Biochemist: The target is an ATP-binding protein from Prolixibacteraceae: MNKNPEILAIKSDKQELKKVEQFLSRIFDENELPQKCFNKVLLCISEAVINSIEHGNKNDSRKKVDIEINCMKGNISIAVHDEGEGFDYTQVDDPTLRNNIKKEAGRGIHIIKSLCNHVEFRNEGKSVNINIDLQ

The starting antibody Fv, numbered sequentially along each chain, is: VH: QVQLVQSGAEVKKPGASVKVSCKASGYTFAYHFIHWVRQAPGQGLEWVGWILPLADDTFYAQKFRGRVTMTRDTSISTAYMELSRLRSDDTAVYYCARLFLPGSGTSLDYWGRGTLVTVSS VL: QAVLTQPPSVSGAPGQRVTISCTGSSSNMGDSNDVHWYQQLPGTAPKLLIYGDNERHSGVPDRFSGSKSGTSASLAITGLQAEDEADYYCQSTGESPYTFVFGGGTQLTVL

Folding the sequences together gives this model.
């Protein structure tokens, strides 16, 4: 019986993303999760973590990103928390916003929404919760 | 139009290294895994590994660990595969291919034309 | 050495139906592994034909079809044409969730 959630804390440095991949790989193996779902989950969690590093924590290596993974029957739940000011993902699709950084984040959010069953931002944008069906 | 344009053929001696490039266009480079697959003359396809450019994260088939390094430069939408300590049985066409996200996201929809690497004394 | 087993060759006359088999194990061709099919014409890169066991990639004619049952998959080609003469590969995921494995390939000859 696995304890839920599984937790990883990393520094706000993109080199730490290998630890995220290894963490996810171990969870997939230990919970016998479907192999065919791994690439999509990895892409989703990588984008969320990168947003927390770059946009949440502003690449400040003194700040951490906490990743929580909960495996449920036929579903994986991922929560990513940063220590920043928050990022409002709901404004990315606003046609009046003109910003290259927001354009890049907007493309990433569209990809996450196309791959994930549910994406919810909490704590004034400092946290993102992602649920993915593992069918 | 999605395209993967690979670097030209290489001739190498045993013990050398080779670095093959794969320039992507027509899609958002960072968000798609690039896989490398090789094919020795008259033989089948052999998977080498992948890179996720977004995260600069890689995974290599066990056979190639310690000899292969995959990198990328997102500013020019280019992935690279370097294979070291070359042997004659590394002679092959090396393909880059893009992961196809629809469905389970475990197939390769666009392939480069391949880069022939010949290893001979 | 191929992880997935395919016949080395198959043949058929124009207009006929041929099938190409692909057999694996529960770890690389079970319920958690999709099977995909590629066509490789002489001197060219592989081209995705079928993904997700039975879905045709964009632009692939409906005379190509795929199926999977247990640890065995099949590519069927009906209305065989001369331009179908090529090598065909099946592909699945491996023992780890993010590795790929290929079949040994099948050379199709159109008589």
């Amino acid at each position: 019986m696995n304890k839920n959630p599984e937790i990883l804390a990393i520094k706000s440095d993109k080199q730490e993303l290998k630890k995220v991949e290894q963490f996810l790989s171990r969870i997939f193996d230990e919970n016998e999760l479907p192999q065919k779902c791994f690439n999509k989950v990895l892409l989703c969690i990588s984008e969320a973590v990168i947003n927390s590093i770059e946009h949440g924590n502003k690449n400040d290596s003194r700040k951490k990103v906490d990743i929580e993974i909960n495996c449920m029957k036929g579903n994986i739940s991922i929560a990513v928390h940063d220590e920043g000011e928050g990022f409002d993902y709901t404004q990315v699709d606003d046609p009046t916003l003109r910003n290259n950084i927001k354009k890049e984040a907007g493309r990433g959010i569209h990809i996450i929404k196309s791959l994930c069953n549910h994406v919810e931002f909490r704590n004034e944008g400092k946290s993102v919760n992602i649920n993915i069906d593992l069918q | 139009q999605v395209q993967l344009v690979q670097s030209g053929a290489e001739v190498k001696k045993p013990g050398a290294s080779v670095k093959v490039s794969c320039k992507a266009s027509g899609y958002t480079f960072a968000y798609h895994f690039i896989h490398w697959v090789r094919q020795a003359p008259g033989q089948g396809l052999e998977w080498v590994g992948w890179i996720l450019p977004l995260a600069d994260d890689t995974f290599y088939a066990q056979k190639f660990r310690g000899r292969v390094t995959m990198t990328r430069d997102t500013s020019i939408s280019t992935a690279y595969m370097e294979l070291s300590r070359l042997r004659s049985d590394d002679t092959a066409v090396y393909y880059c291919a893009r992961l196809f996200l629809p469905g389970s996201g475990t197939s390769l929809d666009y392939w480069g034309r391949g880069t022939l690497v010949t290893v001979s004394s | 050495q191929a992880v997935l087993t395919q016949p080395p060759s198959v043949s058929g006359a124009p207009g006929q139906r041929v099938t190409i088999s692909c057999t694996g194990s529960s770890s690389n061709m079970g319920d958690s592994n999709d099977v995909h099919w590629y066509q490789q014409l002489p001197g060219t890169a592989p081209k995705l034909l079928i993904y997700g066991d039975n879905e045709r990639h964009s632009g692939v004619p409906d005379r190509f079809s795929g199926s999977k049952s247990g640890t065995s998959a099949s590519l069927a080609i009906t209305g065989l044409q001369a331009e179908d003469e090529a090598d065909y590969y099946c592909q699945s995921t491996g023992e780890s969730p993010y590795t790929f494995v290929f079949g040994g390939g099948t050379q199709l000859t159109v008589l």

Structural biologist: All structures and outcomes here are computed predictions, with none confirmed by experiment.

Biochemist: In the first trial, how would heavy-chain tyrosine 31 to phenylalanine and serine 104 to tyrosine, with light-chain glycine 94 to glutamine, change the interaction?

Structural biologist: They are predicted to weaken it greatly. Originally, heavy-chain Tyr31 hydrogen-bonds to target Glu47, heavy-chain Ser104 rests against target Lys36, and light-chain Gly94 makes a backbone hydrogen bond to target Gln35. The variant cannot be placed reliably, and no single mutation can be blamed.

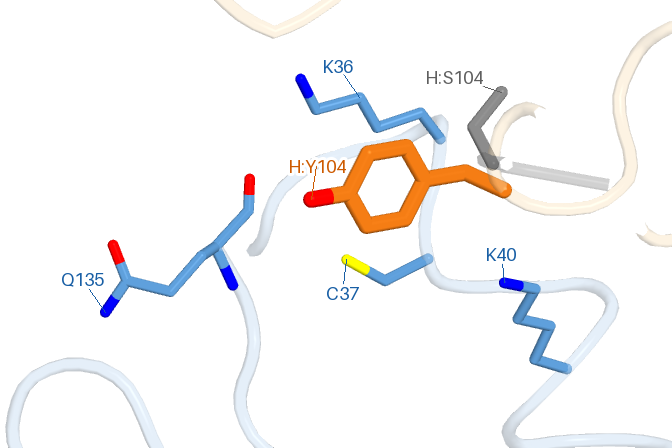
Heavy-chain serine 104 (gray) to tyrosine (orange), overlaid on the earlier pose, with target Lys36, Cys37, Lys40 and Gln135 (blue). These views use one predicted model apiece and draw its polar contacts as dashes; a bond that most other predictions lack is treated as absent in the text.

Biochemist: Are heavy-chain phenylalanine 33 to tryptophan and phenylalanine 59 to leucine, with light-chain phenylalanine 100 to isoleucine, harmful or helpful?

Structural biologist: Very harmful, the prediction suggests. Heavy-chain Phe33 lies against target Asn39 and Leu42, while the other two make only glancing contact. Tryptophan might crowd that spot, but there is no dependable structure to check.

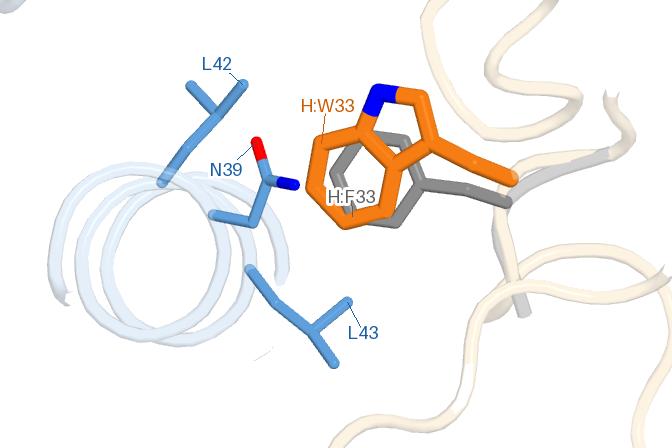
Heavy-chain phenylalanine 33 to tryptophan, with target Asn39, Leu42 and Leu43.

Biochemist: Does light-chain glutamate 95 to asparagine improve binding?

Structural biologist: No, predicted binding stays about the same. Both residues hydrogen-bond to target Gln35 through the backbone, which probably explains the tolerance.

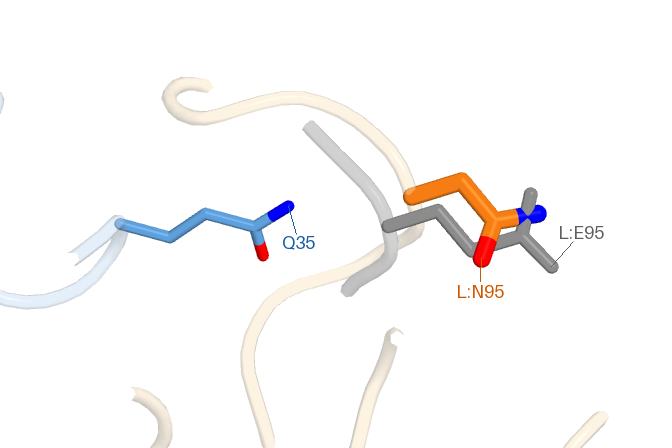
Light-chain glutamate 95 to asparagine, with target Gln35.

Biochemist: Tell me whether light-chain proline 97 to tryptophan gains or loses affinity.

Structural biologist: It loses much of its predicted affinity. Proline nestles against target Gln35 and Phe38, whereas tryptophan yields no convincing complex. The compact, rigid ring may both fit the space and shape CDR-L3.

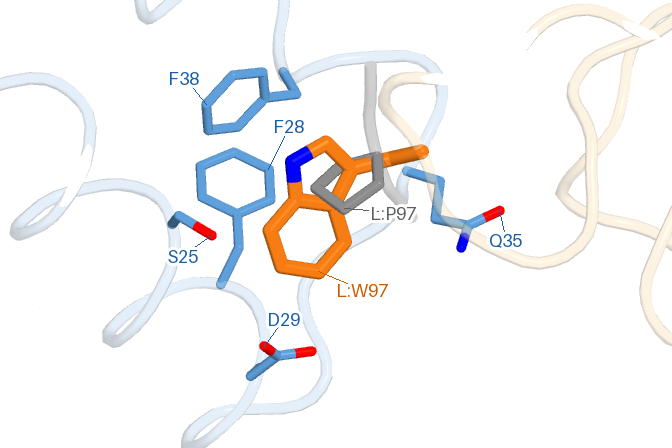
Light-chain proline 97 to tryptophan, with target Ser25, Phe28, Gln35 and Phe38.

Biochemist: Does heavy-chain aspartate 57 to lysine favor or disfavor binding?

Structural biologist: It strongly disfavors modelled binding. This CDR-H2 aspartate forms a salt bridge with target Lys18, though it also sits against negatively charged target Glu21. Lysine leaves the binding mode uncertain, perhaps because it turns that salt bridge into repulsion.

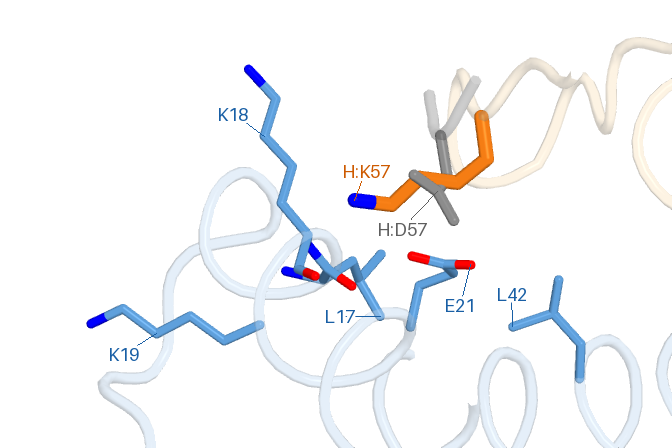
Heavy-chain aspartate 57 to lysine, with target Leu17, Lys18, Glu21 and Leu42.

Biochemist: With heavy-chain leucine 52 to alanine, plus light-chain serine 96 to glycine and phenylalanine 100 to glutamine, would the complex be more or less stable?

Structural biologist: Far less stable, as computed, with no trustworthy arrangement. Heavy-chain Leu52 meets target Leu43, while the light-chain pair only graze the target. Losing that hydrophobic contact is a plausible cause, but this trial doesn't isolate it.

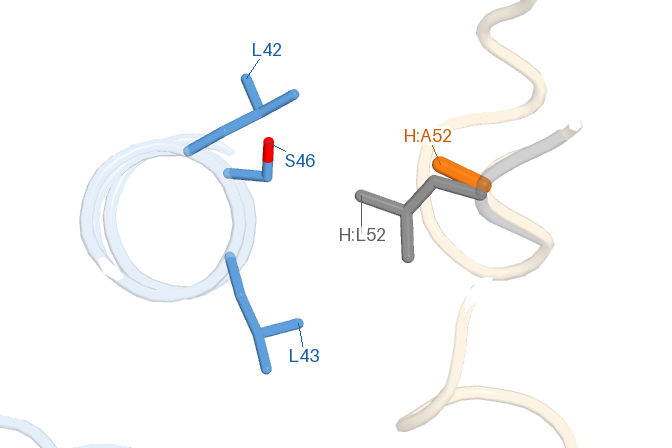
Heavy-chain leucine 52 to alanine, overlaid on the earlier pose, with target Leu42, Leu43 and Ser46.

Biochemist: How would heavy-chain threonine 28 to tyrosine and phenylalanine 33 to leucine, with light-chain glutamate 95 to leucine, affect the interaction?

Structural biologist: They are expected to weaken it sharply. Beforehand, heavy-chain Thr28 just brushes target Arg107, while the other two hold the contacts I described. Losing the aromatic ring against target Leu42 may matter, but the variant's placement is too uncertain to tell.

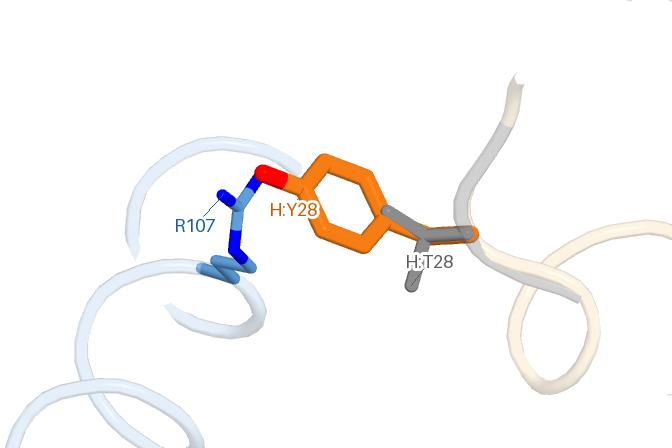
Heavy-chain threonine 28 to tyrosine, overlaid on the earlier pose, with target Arg107.

Biochemist: Still on the starting design, is heavy-chain aspartate 57 to leucine harmful or helpful?

Structural biologist: Very helpful, by prediction, and this becomes the current lead. Leucine gives up the salt bridge but settles against target Leu17, Lys18, Glu21 and Leu42. Since it beats both aspartate and lysine, I infer that this patch favors hydrophobic packing, while either charge meets a like-charged neighbor.

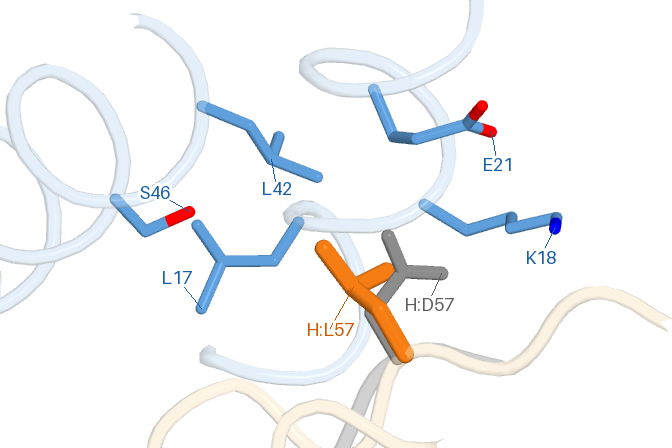
Heavy-chain aspartate 57 to leucine, with target Leu17, Lys18, Glu21 and Leu42.

Biochemist: Does heavy-chain tyrosine 31 to aspartate make the current lead bind better?

Structural biologist: No, predicted binding is far worse. The CDR-H1 tyrosine covers target Glu47, Gly108 and Ile111. Aspartate keeps only the Ile111 packing and brings a negative charge near Glu47, so lost surface and repulsion probably both contribute.

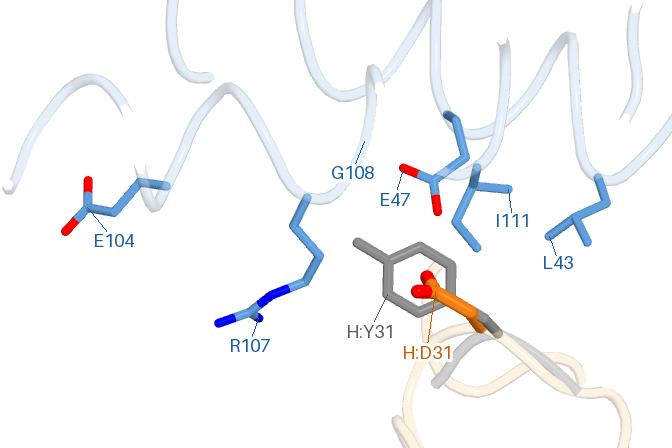
Heavy-chain tyrosine 31 to aspartate, with target Glu47, Gly108 and Ile111.

Biochemist: Is affinity gained or lost with heavy-chain tyrosine 31 to phenylalanine, phenylalanine 33 to threonine and tryptophan 50 to leucine?

Structural biologist: Computed affinity falls steeply, and no reliable complex emerges. Heavy-chain Phe33 and Trp50 both press against target Leu42, so shrinking them may uncover it, though position 31 could also contribute.

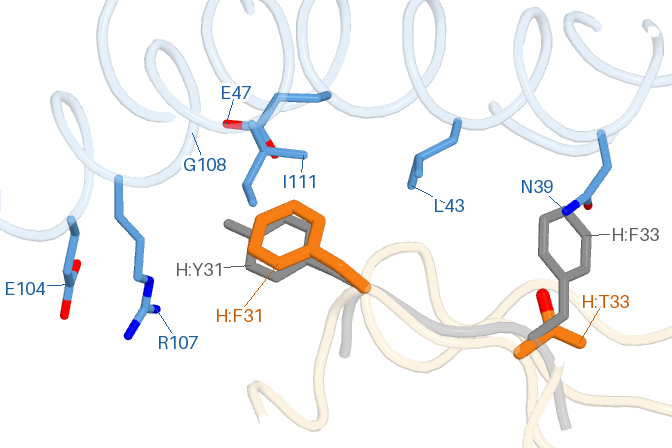
Heavy-chain tyrosine 31 to phenylalanine and phenylalanine 33 to threonine, with target Asn39, Leu43, Glu47 and Ile111.

Biochemist: Comment on whether light-chain serine 32 to glycine favors or disfavors binding.

Structural biologist: It does neither in the prediction, so the current lead stands. This CDR-L1 position keeps its backbone hydrogen bond with target Lys36, and trades packing against target Pro34 for a backbone bond with target Gln35.

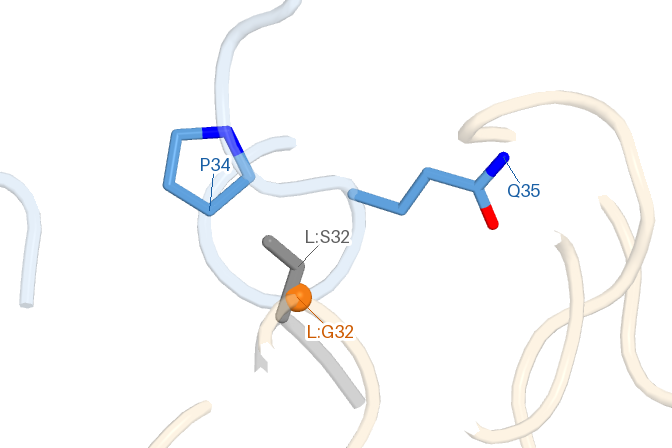
Light-chain serine 32 to glycine, with target Pro34 and Gln35.

Biochemist: If light-chain tyrosine 98 to serine went in, would the complex be more or less stable?

Structural biologist: More stable, as modelled, and the mutation joins the current lead. Tyrosine hydrogen-bonds to target Ser25 and leans on target Phe38, whereas serine only skims target Glu21 and Phe38. Heavy-chain Leu101 gains a backbone hydrogen bond to target Lys40, but the contacts don't clearly explain the improvement.

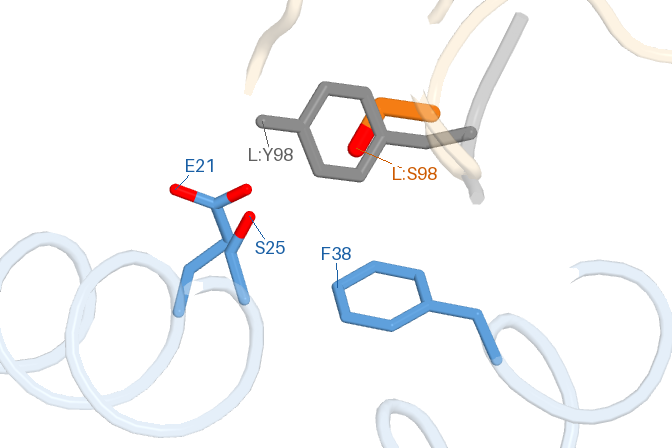
Light-chain tyrosine 98 to serine, with target Glu21, Ser25 and Phe38.

Biochemist: How would heavy-chain threonine 58 to valine and phenylalanine 59 to tyrosine, with light-chain serine 96 to arginine, change the interaction?

Structural biologist: Little change is predicted, and they aren't kept. Heavy-chain position 58 retains its backbone hydrogen bond to target Lys18, and the other two remain marginal contacts.

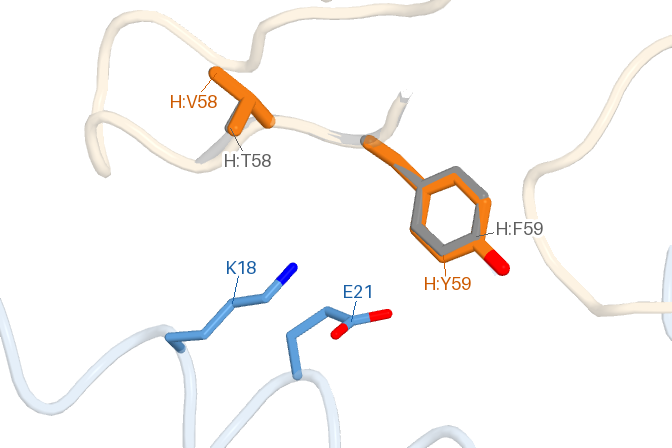
Heavy-chain threonine 58 to valine and phenylalanine 59 to tyrosine, with target Lys18 and Glu21.

Biochemist: Are heavy-chain leucine 54 to arginine and serine 104 to glycine, with light-chain serine 32 to glycine, harmful or helpful?

Structural biologist: Helpful, according to the prediction, and all three enter the current lead. Heavy-chain Leu54 lies against target Ser46, Glu47 and Ile50. Arginine keeps the Glu47 and Ile50 packing and adds salt bridges to target Glu47, Glu54 and Glu104. It also makes a backbone hydrogen bond to target Lys14, despite their like charges.

Heavy-chain Gly104 loosens the contact with target Lys36, and light-chain Gly32 bonds as it does alone. Elsewhere, light-chain Thr93 gains a hydrogen bond to target Gln35, while heavy-chain Tyr31 loses one to target Glu47. Charge pairing is a plausible explanation, but arginine is never tried alone.

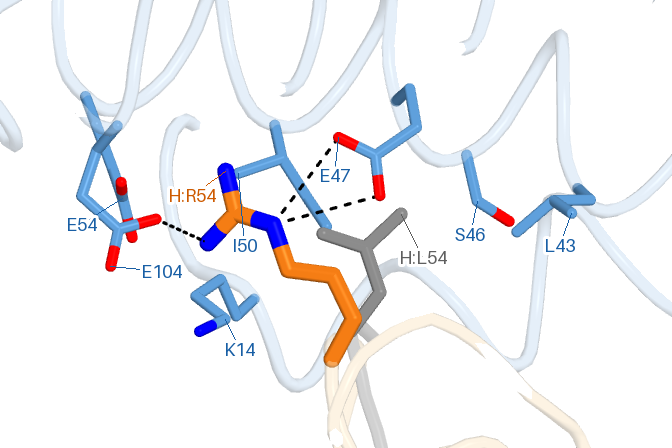
Heavy-chain leucine 54 to arginine, with target Lys14, Glu47, Ile50, Glu54 and Glu104.

Biochemist: Does light-chain threonine 93 to serine improve binding?

Structural biologist: No, expected binding is about the same, so threonine stays. Serine loses the hydrogen bond and packing with target Gln35, but light-chain Ser27 picks up a backbone bond to that residue, perhaps compensating.

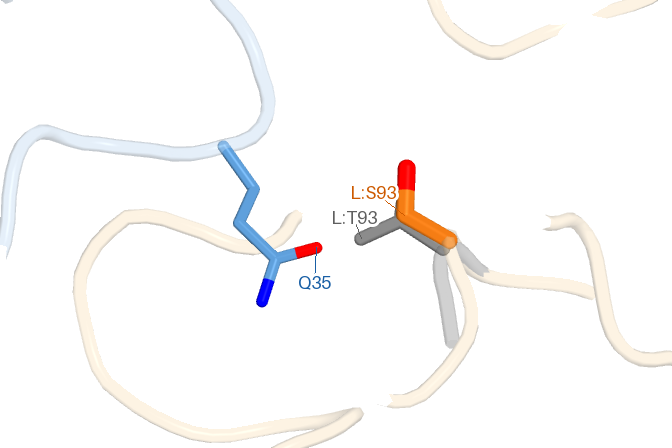
Light-chain threonine 93 to serine, with target Gln35.

Biochemist: Tell me whether light-chain serine 27 to methionine gains or loses affinity.

Structural biologist: Neither; predicted affinity is essentially unchanged, and serine stays. Both residues scarcely reach target Gln35, so the longer side chain seems to add nothing.

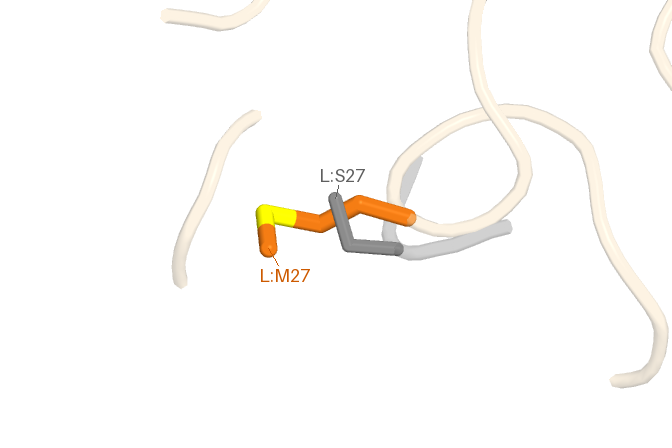
Light-chain serine 27 to methionine, with no target residue close enough to draw.

Biochemist: Which design ranks best overall?

Structural biologist: The one with heavy-chain Arg54, Leu57 and Gly104 and light-chain Gly32 and Ser98, predicted to bind far better than the start: VH: QVQLVQSGAEVKKPGASVKVSCKASGYTFAYHFIHWVRQAPGQGLEWVGWILPRADLTFYAQKFRGRVTMTRDTSISTAYMELSRLRSDDTAVYYCARLFLPGGGTSLDYWGRGTLVTVSS VL: QAVLTQPPSVSGAPGQRVTISCTGSSSNMGDGNDVHWYQQLPGTAPKLLIYGDNERHSGVPDRFSGSKSGTSASLAITGLQAEDEADYYCQSTGESPSTFVFGGGTQLTVL

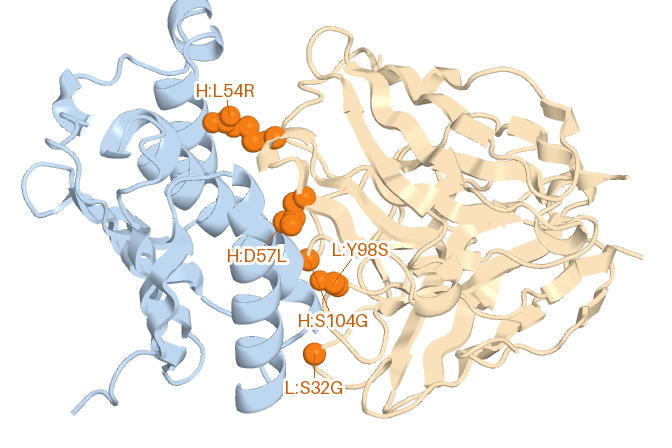
The final complex, with the target pale blue, the binder pale orange and side chains that differ from the start as orange spheres.

Biochemist: What does this target want from a binder?

Structural biologist: The predictions favor hydrophobic cover over its helices. That means heavy-chain Leu57 against target Lys18, Glu21 and Leu42, and heavy-chain Tyr31 against target Glu47 and Ile111. Combined trials also suggest keeping heavy-chain Phe33, Trp50 and Leu52 around target Leu42 and Leu43, with a long, positive side chain at heavy-chain 54 facing the target's glutamates.

On the light chain, they favor compact residues at 97 and 98. Hydrogen bonds, many through the backbone, hold target Gln35 and Lys36, alongside a salt bridge from light-chain Asp34. They argue against aspartate or lysine at heavy-chain 57, aspartate at heavy-chain 31, tryptophan at light-chain 97 and, less certainly, shrinking the heavy chain's central hydrophobic side chains.